Redesigning a minibinder for desulfoferrodoxin

The target is desulfoferrodoxin from the Terrabacteria group: MAKFYRCKECGNIVGLVNEGGGTLTCCGSAMEELIPNTQEGVATEKHIPLVHEENGKVYVQVGAVLHPMVEDHYIEWVYLLTDQGAQRKILKPGMEPKVVFQIAENEVVLEVLAYCNKHGLWAAKLD

The starting binder, a 64-residue minibinder: QAELMIFRAGNRWYLIYRNPDFTFVVVLEEDRNGDLYFDYAFIEDADGQQTRFRSKHRYKVRLR

Co-folded model of the target and the binder:
């Protein structure tokens, strides 16, 4: 499972590569764990990342209705977690909220996450 | 120009028809037997106005 933490003071976001159980701190305080919102809610259809796998490629769009991609409100990145590793692709204002990942022949997609700079972390499990 | 796409998130399947004038989305829920049921649908026009359709009954759906 992919875990991300954010500093309330500076906005640093970190992801754990190995989960050792310690407390992550930044700017003198414990970092806040970002819990993905996988439940239905306001604007859920613009935030849950949607996945289509075909011929070794993983097509992701955010979401069923395309999320805004403007300077103060956009999807900053999309993260792919598989049984063999992870990939992250960066999105910028003006782009469509779509990414494509390539995976190995026997690599299994477990989860896709998207981070909105206003509405936090969102995820879809695929197993 | 129109696009028809099929996506997945969890046990839900999203059938998305999009053209410059509107987006139409049908959401299906898959049960543990692999059977698909209608959950809801909506149309969002170019101005962002949505019309939603949801059923209180579980309608089984076939994708063919």
């Amino acid at each position: 499972m992919a875990k991300f933490y954010r500093c309330k003071e500076c906005g640093n976001i970190v992801g754990l590569v190995n989960e050792g159980g310690g407390t992550l701190t930044c700017c003198g305080s414990a970092m806040e764990e970002l819990i993905p919102n996988t439940q239905e809610g306001v604007a859920t259809e613009k935030h849950i990342p949607l996945v289509h796998e075909e011929n070794g490629k993983v097509y992701v769009q955010v979401g069923a209705v395309l999320h805004p991609m403007v300077e103060d409100h956009y999807i900053e990145w999309v993260y792919l977690l598989t049984d063999q590793g992870a990939q992250r692709k960066i999105l910028k204002p003006g782009m469509e909220p779509k990414v494509v990942f390539q995976i190995a022949e026997n690599e299994v997609v477990l989860e896709v996450l998207a981070y909105c700079n206003k509405h936090g972390l969102w995820a879809a499990k695929l197993d | 120009q129109a696009e028809l796409m099929i996506f997945r998130a969890g046990n839900r399947w999203y059938l998305i028809y999009r053209n410059p004038d509107f987006t139409f989305v049908v959401v299906l829920e898959e049960d543990r037997n692999g059977d698909l049921y209608f959950d809801y649908a909506f149309i969002e026009d170019a101005d962002g106005q949505q019309t939603r359709f949801r059923s209180k009954h579980r309608y089984k759906v076939r994708l063919r």

Every structure and binding effect described here is computed, not measured.

Problem: Is binding predicted to get worse or better when the binder takes R8L, R18Y and F42W?

Solution: Much worse, most likely, so the starting design remains the incumbent. Its R8 hydrogen-bonds to the backbone of target L126, its R18 to that of target A64, and its F42 lies against target E45 and V65. The candidate cannot be placed reliably on the target, so no single change can be blamed.

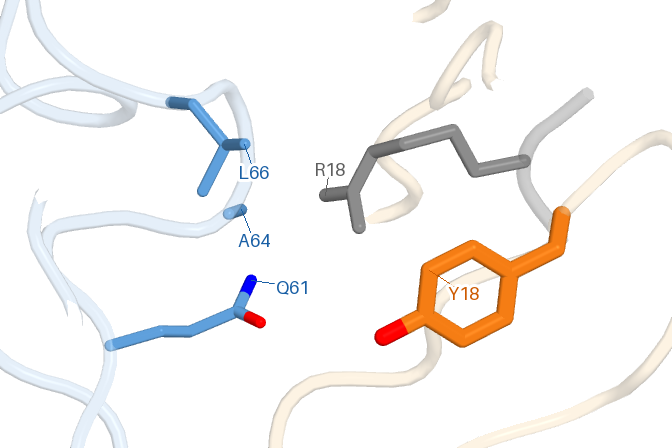
R18Y overlaid on the earlier pose near target Q61, A64 and L66, with the old side chain gray, the new one orange and target residues blue. Each close-up shows one of several predicted models, with close polar atoms joined by dashes; the description keeps to bonds found in a majority of the models.

Problem: Do V25A, F42N and R52G make this a weaker binder?

Solution: Yes, far weaker by prediction, and the incumbent stays. Its V25 covers target A64, F42 covers target V65, and R52 forms a salt bridge with target E45. No dependable pose emerges, plausibly because nonpolar surface and a charge pair disappear together.

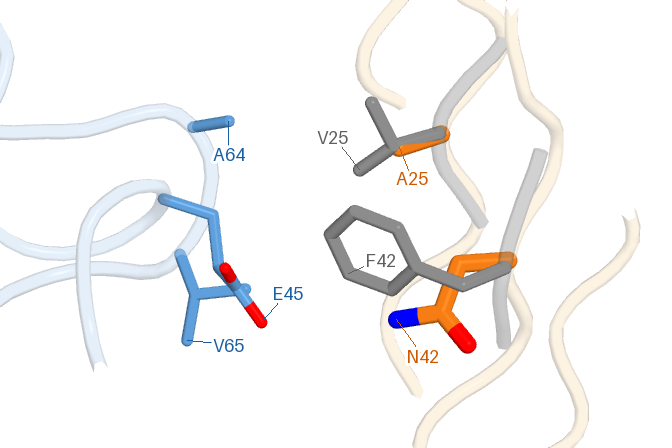
F42N and V25A overlaid on the earlier pose near target E45, A64 and V65.

Problem: Do Y14N, I16L, V25P and F42M represent an improvement?

Solution: No, a large predicted regression, and they are dropped. The incumbent's Y14, I16 and V25 gather around target A64, with Y14 also reaching target L50. The candidate's placement is uncertain. Losing aromatic rings may hurt, as may a proline, which lacks the backbone NH used in strand pairing.

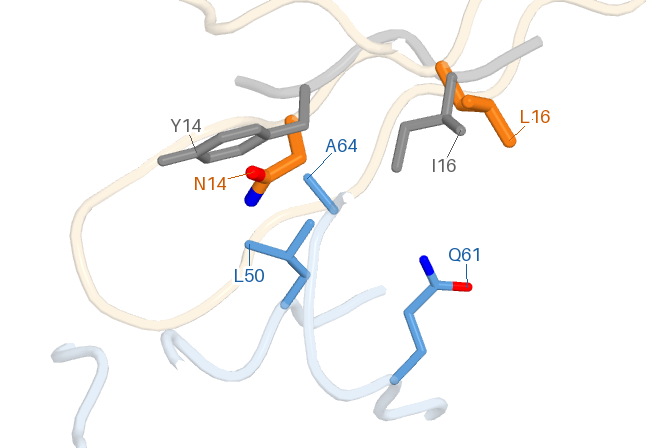
Y14N and I16L overlaid on the earlier pose near target L50, Q61 and A64.

Problem: Would L4F, R18E and R54T tighten or loosen the grip on the target?

Solution: Tighten it, the prediction says, and this candidate becomes the incumbent. Binder R18 sits near the like charge of target K98. E18 gives up the hydrogen bond to target A64 and only grazes target L66 and K98, but it may relieve that repulsion. Binder positions 4 and 54 make no lasting contact before or after, though their share cannot be excluded.

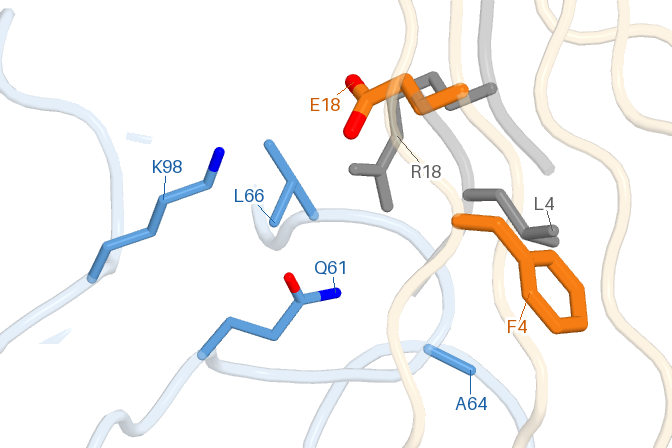
R18E and L4F, with target Q61, A64, L66 and K98.

Problem: What is the expected affinity change for M5Y, R8Y and V25I?

Solution: A large decrease, so the incumbent holds. Its M5 rests on target H52, R8 pairs backbones with target V51, and V25 meets target A64. The new side chains may fit these spots poorly, but without a trustworthy pose the cause stays open.

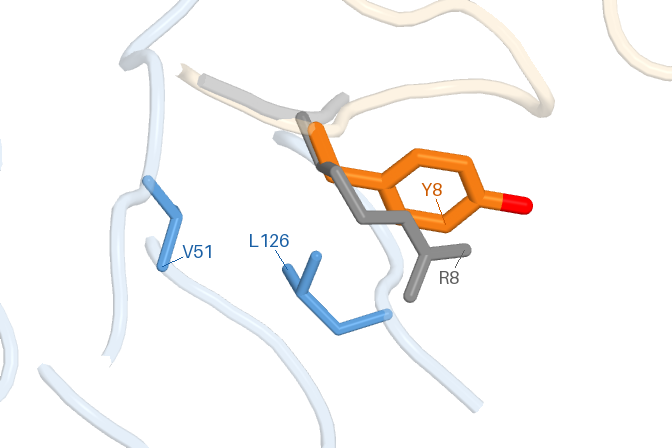
R8Y overlaid on the earlier pose near target V51 and L126.

Problem: After F7L, Y14K and I16Y, does the binder bind more or less avidly?

Solution: Far less avidly, the prediction suggests, and nothing is kept. The incumbent's F7 nestles among target L50, V51, H52 and Q61, while Y14 and I16 cover target A64. No clear binding arrangement results. A charged lysine seems a poor substitute for a ring over this largely nonpolar patch.

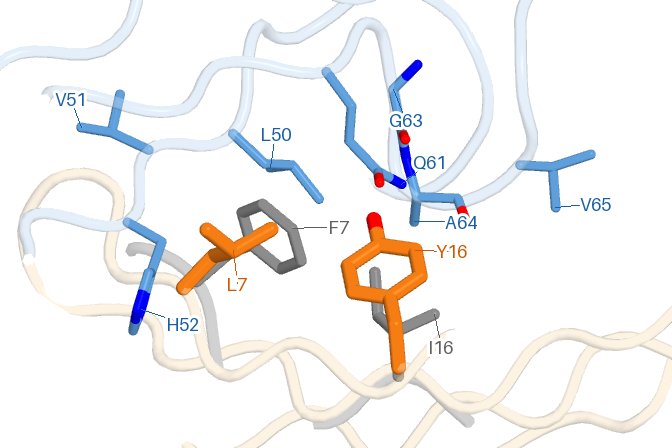
F7L and I16Y overlaid on the earlier pose near target L50, V51, H52, Q61 and A64.

Problem: Does predicted binding get worse or better with M5A, R12N and Y40Q?

Solution: Much worse, most likely, and the incumbent stands. Binder A5 loses methionine's contact with target H52, while binder positions 12 and 40 have no stable partner in either version. Binder E44 even gains a salt bridge with target K46, so the contacts do not explain a drop this large.

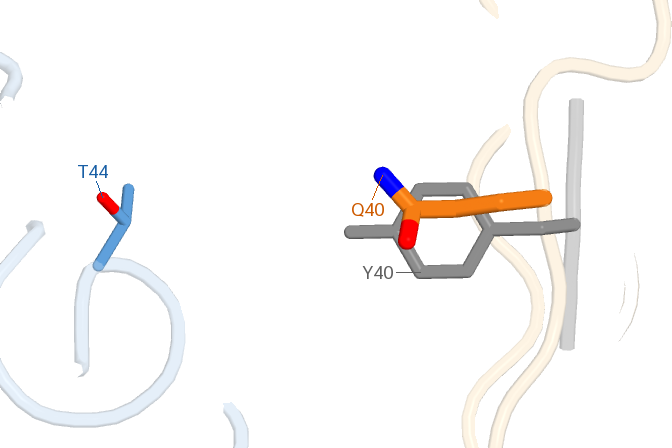
Y40Q beside target T44.

Problem: Do W13T, I16V, E30Q and Y37F make this a weaker binder?

Solution: No, a stronger one by prediction, and it takes over as the incumbent. Binder I16 presses on target A64, whereas the smaller V16 just brushes target L50, Q61 and A64. The other changed positions have no persistent target contact. The gain is not evident from the contacts; valine and threonine favor strands and might steady the binder's sheet.

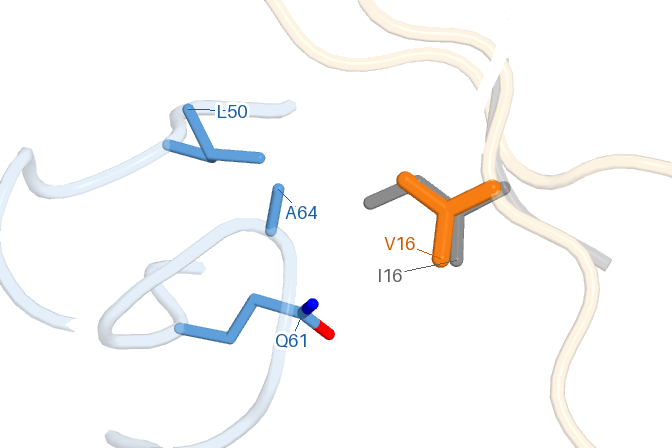
I16V with target L50, Q61 and A64.

Problem: Do Y17T, D35E and I43V represent an improvement?

Solution: No; predicted binding is about the same, and the incumbent is retained. None of these binder strand positions engages the target steadily before or after, which fits the neutral result.

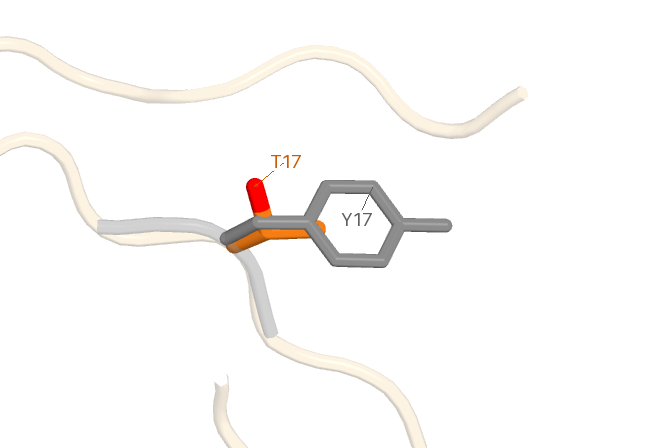
Y17T, with no target residue close enough to be drawn.

Problem: Would F7M, A9E and G10S tighten or loosen the grip?

Solution: Loosen it greatly, by prediction, so they are discarded. Binder M7 meets the same target residues as F7, and S10 keeps the backbone bond to target K125. Binder A9 fits lightly among mostly nonpolar residues, whereas E9 pushes against target I48, L50 and A124. Burying a charge there may be costly, as may losing the flat ring at position 7.

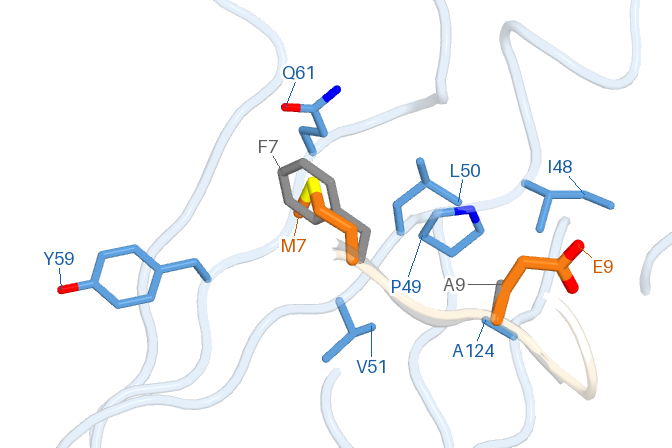
F7M and A9E among target I48, L50, V51, Q61 and A124.

Problem: What is the expected affinity change for F7Y, F42Y and E44Q?

Solution: A decrease, leaving the incumbent in place. Binder Y7 keeps phenylalanine's contacts and adds a hydrogen bond to target Q61. Binder Y42 still covers target E45 and V65, and Q44 still touches V65. The contacts give no clear reason, though the new hydroxyls may not repay the cost of shedding water.

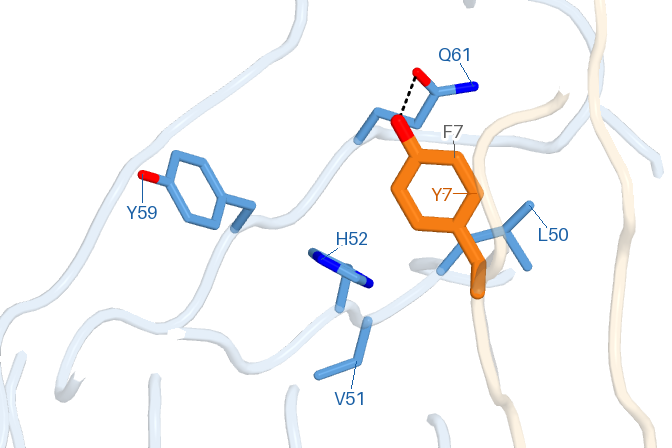
F7Y with target L50, V51, H52, Y59 and Q61.

Problem: After M5L, V25I and E44Q, does the binder bind more or less avidly?

Solution: Less avidly, the prediction suggests, and the incumbent stays. Binder L5 skims target H52, which M5 no longer holds in the incumbent, and I25 covers target A64 as valine does. Binder Q44 has less contact with target V65 than E44, while Y40 gains a hydrogen bond to target E45. Losing position 44's negative charge may matter, but is not tested alone.

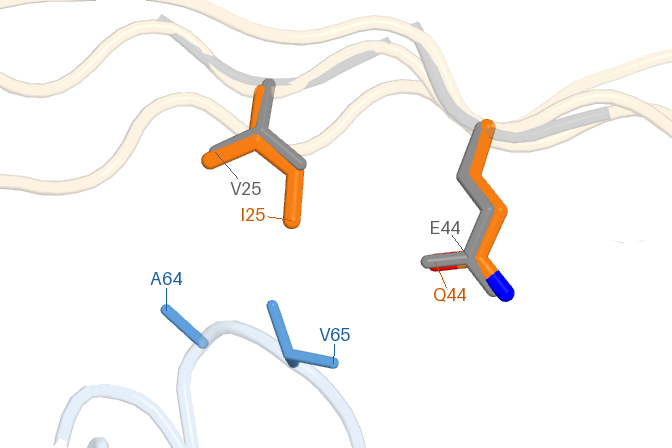
E44Q and V25I near target A64 and V65, with the old binder laid onto the new pose.

Problem: Is binding predicted to get worse or better with A9G, Y14W, E44Q and R52L?

Solution: Much worse, most likely, so none is adopted. Binder L52 trades the salt bridge with target E45 for contact with target V42. The larger W14 reaches target E45 as binder F42 loses it, G9 retains only a faint touch on target A124, and Q44 eases off target V65. Binder E18 gains a salt bridge with target K98, which apparently cannot offset these losses.

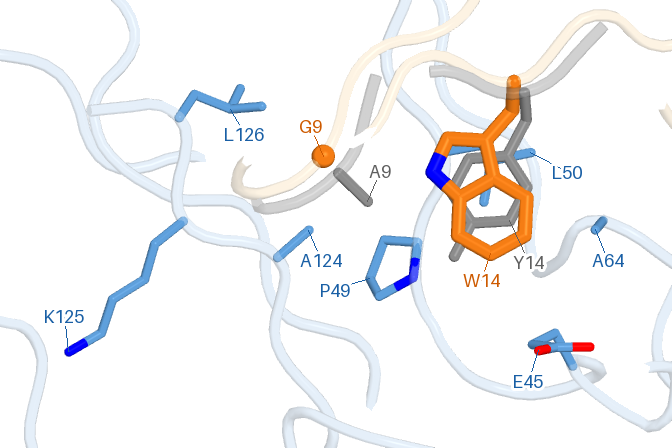
Y14W and A9G with target E45, L50, A64 and A124.

Problem: Do I6F, F7Q and G10R make this a weaker binder?

Solution: Yes, far weaker by prediction, and the incumbent remains. Its I6 hydrogen-bonds through the backbone to target H52, G10 does so to target K125, and F7 supplies a broad nonpolar contact between them. The candidate finds no convincing pose; replacing that ring with polar glutamine is one possible cause.

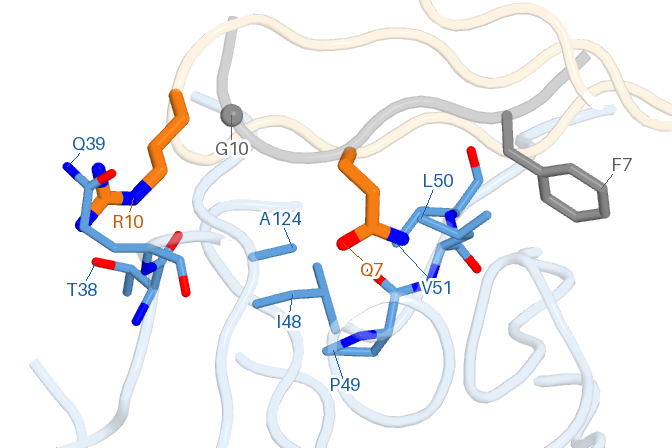
F7Q and G10R overlaid on the earlier pose near target T38, I48, L50, V51 and A124.

Problem: Do A9V, F42Y and R52I represent an improvement?

Solution: No, a large predicted regression, and they are set aside. The bound arrangement is too uncertain to read. Valine may crowd the space binder A9 occupies near target I48, L50 and A124, Y42 adds polarity by target V65, and I52 cannot form arginine's salt bridge with target E45.

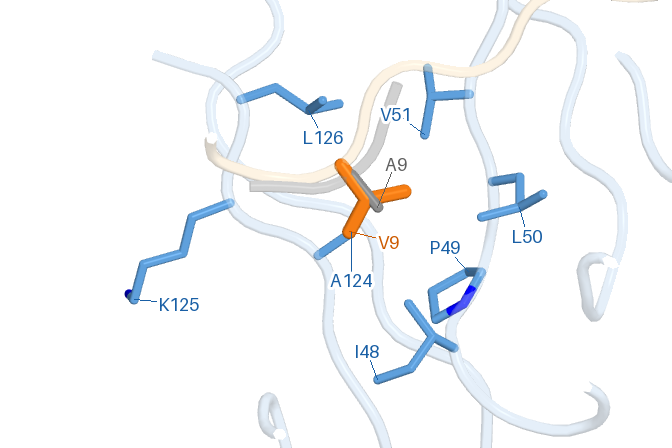
A9V overlaid on the earlier pose near target I48, L50 and A124.

Problem: Would G10Q, R12Y and Y40R tighten or loosen the grip?

Solution: Tighten it, the prediction says, making this candidate the incumbent. Binder Q10 keeps glycine's backbone bond to target K125, adds hydrogen bonds to the backbones of target T38, A123 and K125, and leans on target T38 and A124. Binder R40 forms a salt bridge with target E45, where tyrosine had no firm contact, and A9 settles against target A124. Binder position 12 still makes no regular contact. Both the amide and the new charge plausibly contribute.

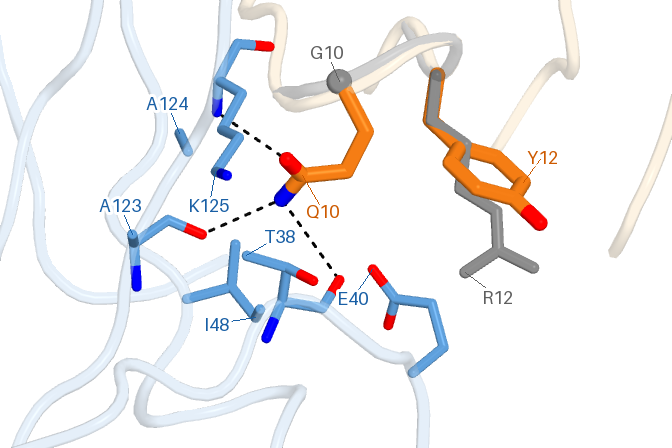
G10Q and R12Y with target T38, E40, A123, A124 and K125.

Problem: What is the expected affinity change for R8Y, Q10L and R52K?

Solution: A large decrease, so the incumbent holds. Binder Y8 and L10 preserve the backbone pairing with target V51 and K125, but leucine cannot make glutamine's side-chain hydrogen bonds. Binder A9 slips off target A124, and K52 hardly reaches target E45. The lost polar links are a likely cause.

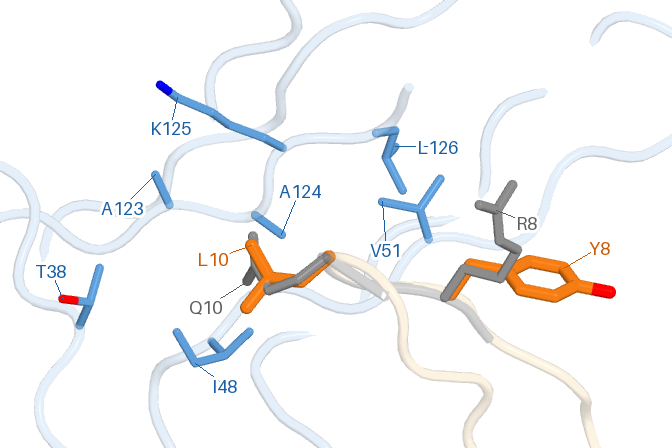
Q10L and R8Y with target T38, V51, A123, A124 and K125.

Problem: After I6H, R8Y and Q10L, does the binder bind more or less avidly?

Solution: Far less avidly, the prediction suggests, and the incumbent is kept. Binder H6 retains the backbone bond to target H52, while Y8 adds contact with target V51, E53 and L126 and a hydrogen bond to E53. Binder L10, however, loses all of glutamine's hydrogen bonds and rests only on target T38, and A9 again leaves target A124. This points to Q10's importance, although both leucine candidates also carry R8Y.

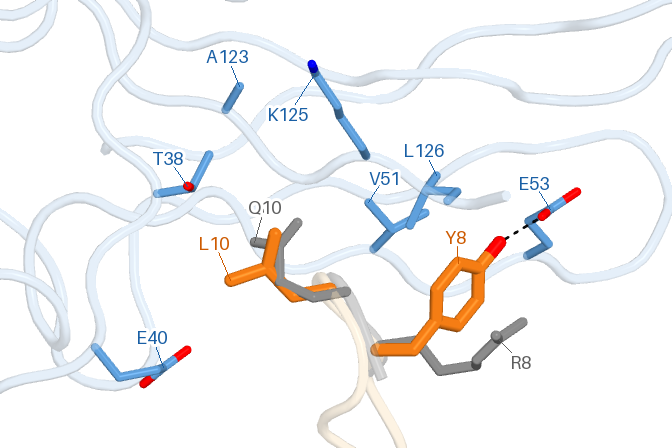
Q10L and R8Y with target T38, V51, E53, K125 and L126.

The best design overall carries L4F, G10Q, R12Y, W13T, I16V, R18E, E30Q, Y37F, Y40R and R54T. It is predicted to bind far better than the start, with a confidently modelled interface.

Its sequence: QAEFMIFRAQNYTYLVYENPDFTFVVVLEQDRNGDLFFDRAFIEDADGQQTRFTSKHRYKVRLR

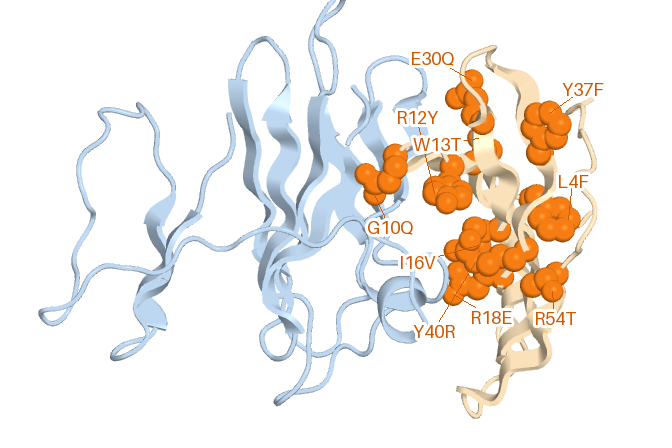
The final complex, with the target pale blue, the binder pale orange and side chains that differ from the start as orange spheres.

Since changes always come in groups, the preferences at single positions are inferences. The predictions favor a binder whose first strand and adjoining loop make backbone hydrogen bonds to target H52, V51 and K125. Along that stretch they favor phenylalanine at binder position 7 against target L50, V51, H52 and Q61, a small alanine at 9 against target A124, and glutamine at 10 to bond with the target's backbone.

Target L50, A64 and V65 suit the ring and nonpolar surfaces of binder Y14, V25 and F42, with a compact valine nearby at 16. Around them the predictions favor complementary charge: binder R40 and R52 for target E45, binder E44 for target K46, and binder E18 near target K98.

The predictions disfavor candidates that replace binder F7, Y14 or F42, even with similar residues, put bulk or charge at 9, place leucine at 10, or give up R8, E44 or R52.